Client: What surface does my minibinder cover on its target, a bacterial DUF3144 domain-containing protein?

The target sequence is: MNPQNESQSQSQSTNDPQHHVRHIQHMLDEVLNHCRSDSVKVSEPKAQALFETTAEVLLGLRTAYEHYATRAESAMTPQKQQQR

My 93-residue starting design is: SDEEIEEIVQTSLKAGKAVIKILVEQGVLDEELARAFADGVADGVVDRLRRRRKRQGGDPDDPEFQKKLKKVKKRIKKKLVDNYLALKAARDQ

This is the structural model for those sequences.
Amino acid sequence: MNPQNESQSQSQSTNDPQHHVRHIQHMLDEVLNHCRSDSVKVSEPKAQALFETTAEVLLGLRTAYEHYATRAESAMTPQKQQQR
Amino acid sequence: SDEEIEEIVQTSLKAGKAVIKILVEQGVLDEELARAFADGVADGVVDRLRRRRKRQGGDPDDPEFQKKLKKVKKRIKKKLVDNYLALKAARDQ
């Protein structure tokens, strides 16, 4: 049996937090944009508020994930980018 | 109206504080991540208010409206960060 379909090399990032963070950020973007889109499709004020507030929180989480990813990239870089 | 904007801001603050509380209780949120989260929530509220103004026929780039948005953004960031710092201080006791 050919093990090529077990190209586990595509999962080389299984232990890499950067891979998972970028994936999660993409999913967060999709959900928050969906919430924003859906908020204008309904007329019930509580539903509109739920969808919009959810999008705000998701953008907060996405921004925290972006900061984590940037901070981790800097820790891996030998050269300090402290020059102004 | 200013009343509707204030209601949006207060609801968004309540939601953001609830998330911060959970993440602090789980030990996963440091100050840098809390500030980034607060920035993101504040940006989300600003975006929501701009979209709302456009739907109401207003100009989201009006200078007086932009000035209001900057104040809202600063207030949300400050209140969320202050909330994190208070929760962190209480937990570290």

Consultant: It covers a mostly helical face. The target's R36, E52 and E56 form a charged patch at one end, V57, G60, L61 and A64 make a largely nonpolar middle, and H67, Y68 and R71 occupy the other end. The binder lays helix 2 along this face, with some help from helix 1. All structures here are computer models, and the binding effects are predicted from them rather than measured.

Client: What does L23P+D30Y+E32L+F37I do to the starting design?

Consultant: It is predicted to diminish binding greatly. Originally, the binder's D30 and E32 form salt bridges with target R71, F37 rests on target G60 and L61, and L23 grazes L61. The variant cannot be placed reliably, so its contacts are unknown. Proline may disrupt helix 1, but no single substitution can be blamed. The starting design remains the current lead.

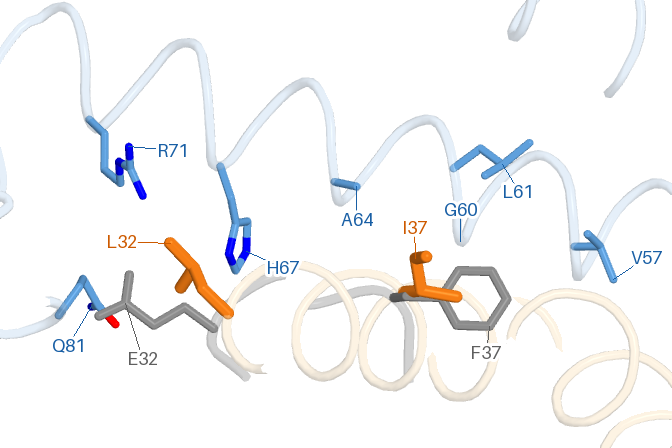
Binder substitutions F37I and E32L near target G60, L61, H67 and R71, with old side chains gray, new ones orange and target residues blue. The close-ups each come from a single predicted structure, whose polar contacts are dashed; the text follows the consensus of the predictions, so the two can differ.

Client: What about E32F alone, in helix 2?

Consultant: Predicted binding is essentially unchanged. The glutamate's hydrogen bond to target H67 and salt bridge with R71 give way to a ring lying against both residues. Packing seems to make up for the polar contacts, and the lead keeps E32.

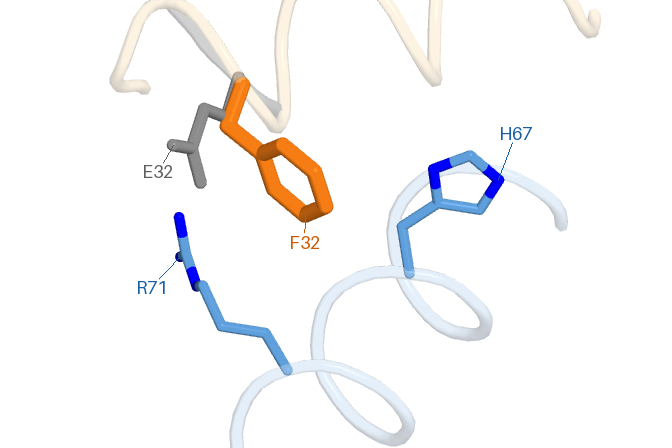
Binder substitution E32F beside target H67 and R71.

Client: And A36G, a turn further along?

Consultant: That is predicted to boost binding. Alanine presses against target T63 and H67, whereas glycine only skims G60, T63, A64 and H67. Glycine usually costs a helix some stability, so I infer that removing the methyl group lets the helices fit together more comfortably. This variant becomes the current lead.

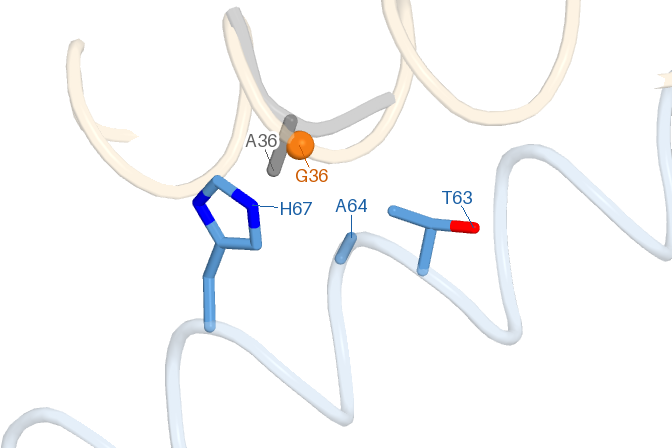
Binder substitution A36G facing target T63, A64 and H67.

Client: What happens on adding V41F, also in helix 2?

Consultant: The prediction is another boost to binding. Valine hardly reaches target E56, V57 and G60, while phenylalanine settles against E56 and V57. The binder's V19 now meets V57 too. The larger side chain probably fills spare room at the edge of the nonpolar patch. The current lead is now A36G+V41F.

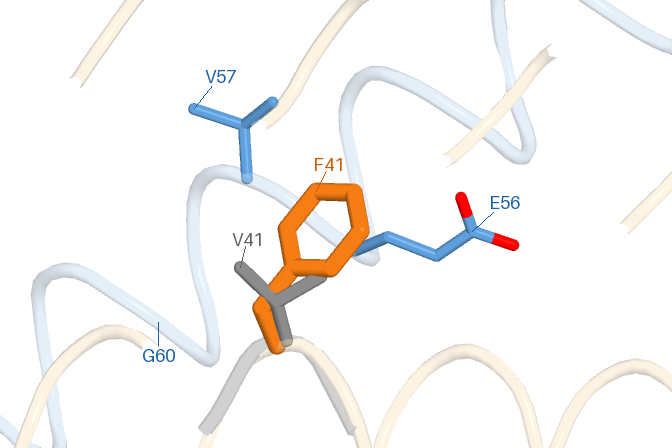
Binder substitution V41F with target E56, V57 and G60.

Client: How does S12R in helix 1 fare?

Consultant: On this lead, it is predicted to diminish binding sharply. Serine hydrogen-bonds to target E56. Arginine lies against E56, forms a salt bridge with it and hydrogen-bonds to target T53. Those contacts look favorable and do not explain the loss. The lead stays as it is.

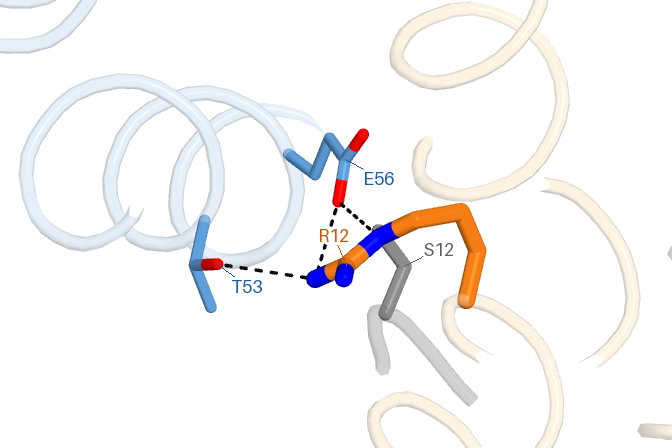
Binder substitution S12R next to target T53 and E56.

Client: What about R48S in helix 2?

Consultant: This variant is also predicted to diminish binding greatly, and it is set aside. Arginine rests on target E52 and forms a salt bridge with E56. Serine still touches E52 and hydrogen-bonds to both glutamates, but has no charge. Elsewhere, binder E32 trades its hydrogen bond to target H67 for a salt bridge with R71. In this setting, neutral hydrogen bonds appear to be a poor replacement for arginine's charge pairing.

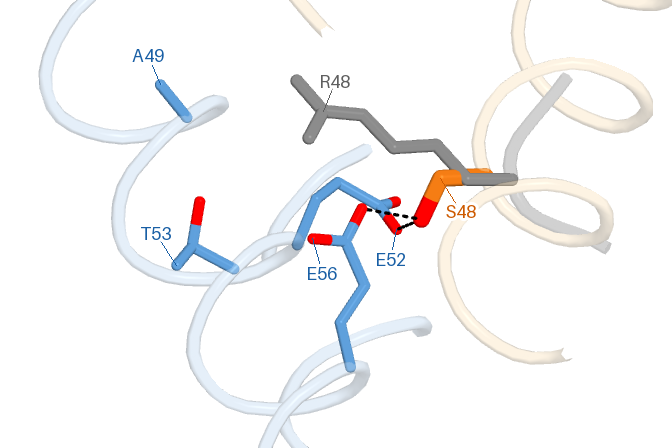
Binder substitution R48S among target A49, E52, T53 and E56.

Client: And the combination L23M+E32R+F37Y+R48I?

Consultant: Binding is predicted to diminish steeply, so the lead stands. No dependable bound arrangement emerges. Chemically, isoleucine cannot keep the salt bridge to target E56, arginine at binder position 32 could repel target R71, and tyrosine brings a hydroxyl toward target G60 and L61. Any of these might contribute, as might L23M.

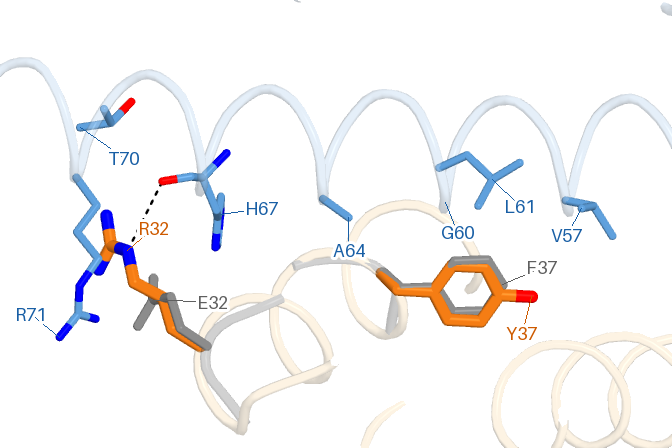
Binder substitutions F37Y and E32R near target G60, L61, H67 and R71.

Client: What comes of L33F+D39H+G40V+F41V, all in helix 2?

Consultant: Together they are predicted to diminish binding severely, again without a trustworthy placement. In the lead, binder L33 sits against target H67 and Y68, D39 brushes T63, and G40 lightly meets L59, G60 and T63. Larger residues could crowd this stretch, and F41V undoes an earlier gain, but the effects cannot be separated. None is kept.

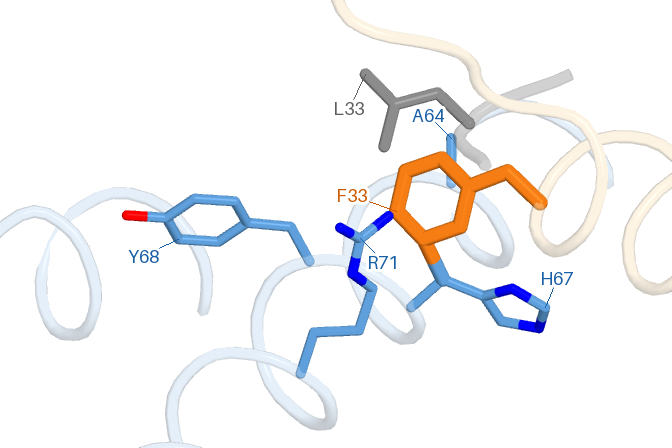
Binder substitution L33F beside target A64, H67, Y68 and R71.

Client: How about G36H?

Consultant: Histidine there is predicted to diminish binding greatly. Where glycine makes only glancing contact, it leans on target T63 and H67 and hydrogen-bonds to H67. Binder E32 also gains packing with H67 and a salt bridge with R71, but binder L33 loses its hold on H67 and Y68. Since glycine outperforms both alanine and histidine, bulk here probably interferes with how the helix seats. G36 stays.

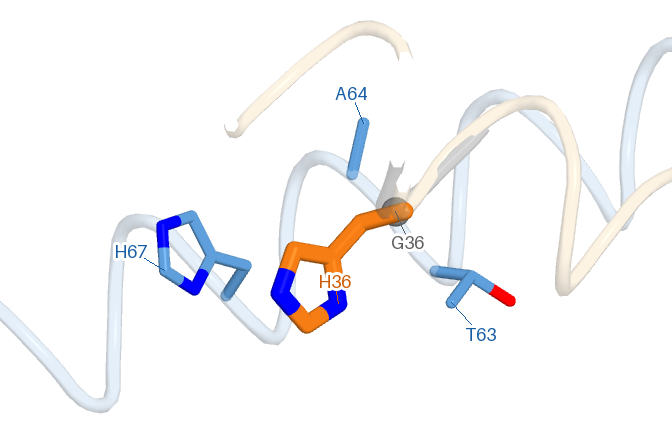
Binder substitution G36H facing target T63, A64 and H67.

Client: What does R48G do?

Consultant: It is predicted to diminish binding by a wide margin. The salt bridge to target E56 disappears, and packing against E52 dwindles to a faint touch. Glycine offers nothing in exchange and may loosen the helix, so the lead is unchanged.

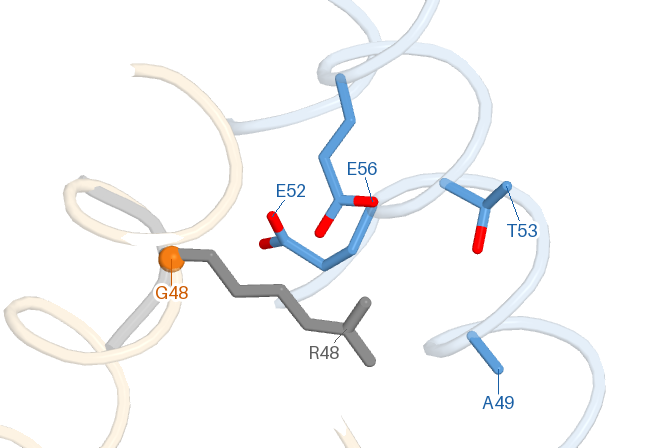
Binder substitution R48G with target A49, E52, T53 and E56.

Client: And A15N, in helix 1?

Consultant: That is predicted to diminish binding, and it is not adopted. Alanine scarcely contacts target T53, while asparagine sits against it and forms a hydrogen bond. The added contact does not account for the result, though stripping water from a polar amide may cost more than the bond returns.

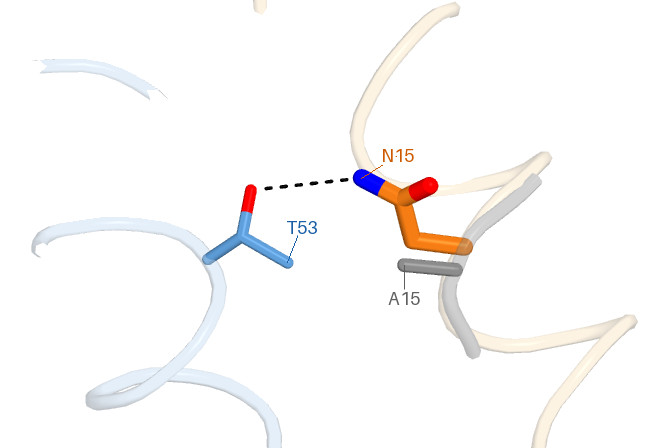
Binder substitution A15N beside target T53.

Client: What about S12A+G36A+V72T+K79T?

Consultant: Predicted binding diminishes greatly. S12A removes the hydrogen bond to target E56, and G36A puts the methyl group back against T63 and H67. Binder positions 72 and 79, in helix 3, make no lasting target contact before or after. Binder R55 also leaves target V40, while E32 gains a salt bridge with target R71. Reversing A36G plausibly contributes, but its share is unknown. The current lead remains A36G+V41F.

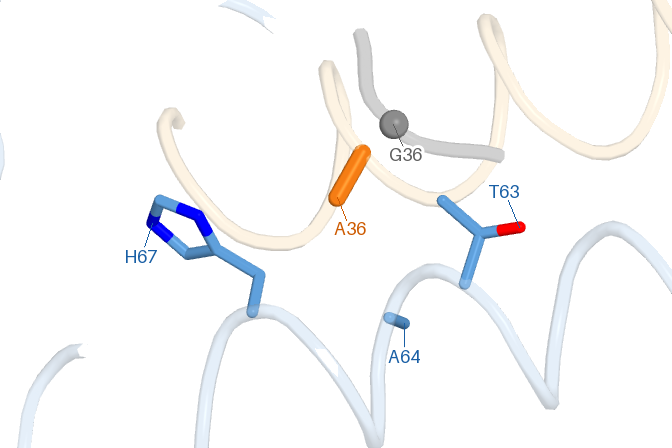
Binder substitution G36A near target T63, A64 and H67.

Client: How does D47E in helix 2 compare?

Consultant: It is predicted to leave binding about level. Both side chains lie against target R36, but glutamate lacks aspartate's salt bridge, and binder E32 loses its hydrogen bond to target H67. That suggests neither interaction is decisive here. The lead retains D47.

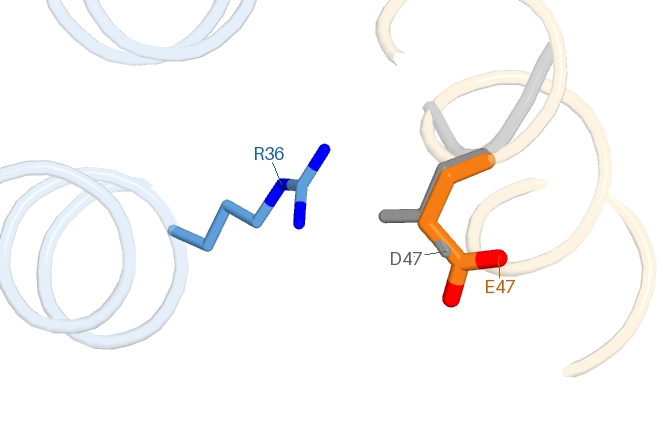
Binder substitution D47E next to target R36.

Client: And R48H?

Consultant: This substitution is predicted to diminish binding, though less than serine or glycine alone. Histidine preserves the packing on target E52 and replaces the salt bridge to E56 with a hydrogen bond. Its larger, mostly neutral side chain may fill part of arginine's role. It is not carried forward.

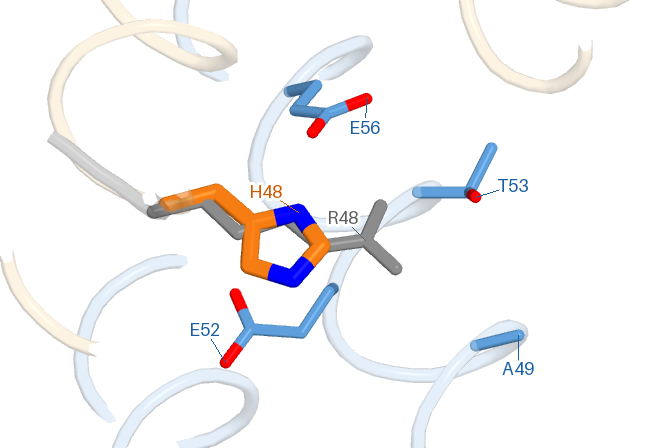
Binder substitution R48H among target A49, E52, T53 and E56.

Client: What happens with S12R+E32F+G44E+R48S?

Consultant: This combination is predicted to boost binding, and it becomes the current lead. In helix 2, G44 only brushes target R36, E56 and L59, whereas E44 fits against those residues and A55, forming a salt bridge with R36. Binder R12 replaces serine's hydrogen bond with salt bridges to target E52 and E56 and a hydrogen bond to T53. S48 gives up arginine's salt bridge but touches target E52 and hydrogen-bonds to E56. F32 lies against target H67 and R71, with a backbone hydrogen bond to H67.

The neighbors adjust as well. Binder R51 gains packing on target V40, and binder R52 on target Q48 and E52. The salt bridges from binder D47 to target R36 and from binder R51 to target E52 are lost.

Separately, S12R and R48S are each predicted to diminish binding greatly. One reading is that R12 takes over the acidic patch once R48 vacates it, avoiding both crowded positive charges and a missing one. G44E is never tried alone, so the gain belongs to the set.

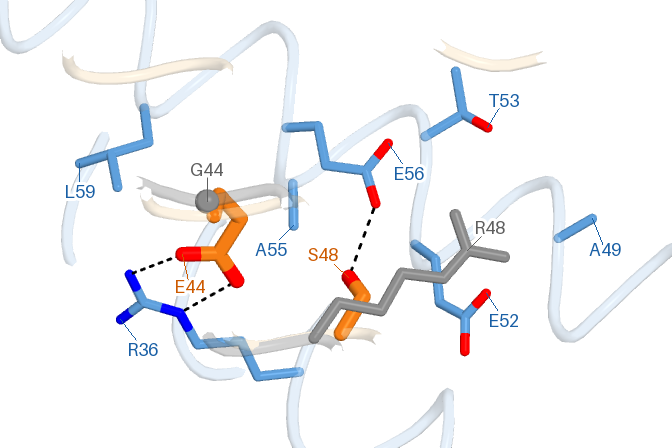
Binder substitutions G44E and R48S with target R36, E52, A55, E56 and L59.

Client: What does F41M do on that lead?

Consultant: Binding is predicted to hold roughly steady. Methionine keeps phenylalanine's contact with target E56 but not with V57, while binder R12 gains packing on target T53. A flexible nonpolar side chain seems to serve about as well as the ring, and F41 stays.

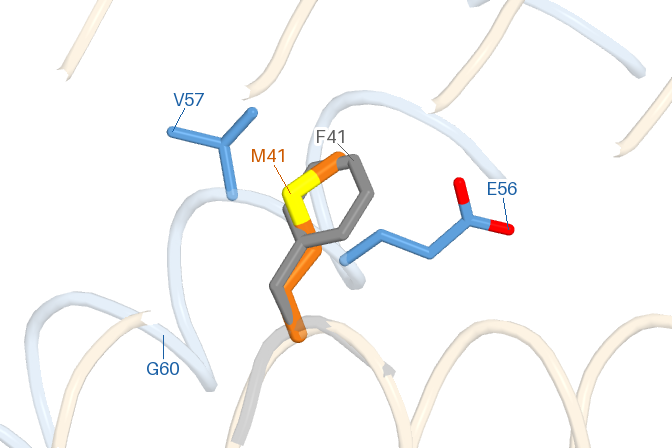
Binder substitution F41M near target E56, V57 and G60.

Client: Which design comes out best overall?

Consultant: The one carrying S12R+E32F+A36G+V41F+G44E+R48S. These substitutions are predicted to boost binding greatly over the start, and the interface is modelled with confidence.

Its sequence is: SDEEIEEIVQTRLKAGKAVIKILVEQGVLDEFLARGFADGFADEVVDSLRRRRKRQGGDPDDPEFQKKLKKVKKRIKKKLVDNYLALKAARDQ

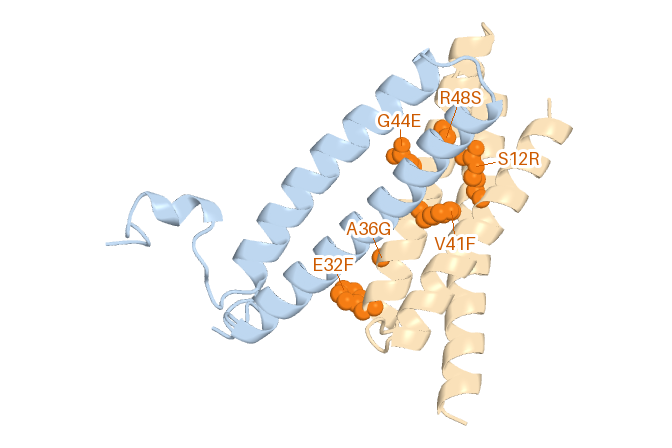
The whole final complex, with the target pale blue, the binder pale orange and side chains that differ from the start as orange spheres.

Client: So what does this target want from a binder?

Consultant: The predictions favor a closely seated helix with nonpolar side chains over the middle of the site. That means binder F37 on target G60 and L61, a large residue such as phenylalanine or methionine at binder position 41, and V19 on target V57. Binder L33 covers target A64, H67 and Y68, while D30 pairs with target R71. Binder position 32 accepts glutamate or phenylalanine, and position 36 does best with glycine.

At the charged end, they favor an arginine paired with target E56, supplied either by binder R48 or, in the best design, by R12 alongside S48 and E44. There, binder E44 pairs with target R36, binder R52 pairs with target E52, and binder R55 hydrogen-bonds to the backbone of target S39 and V42.

They argue against bulk at binder position 36, asparagine at 15, and either adding R12 or removing R48 in isolation. Extra contacts do not reliably boost predicted binding, so the residues facing the acidic patch are best judged together.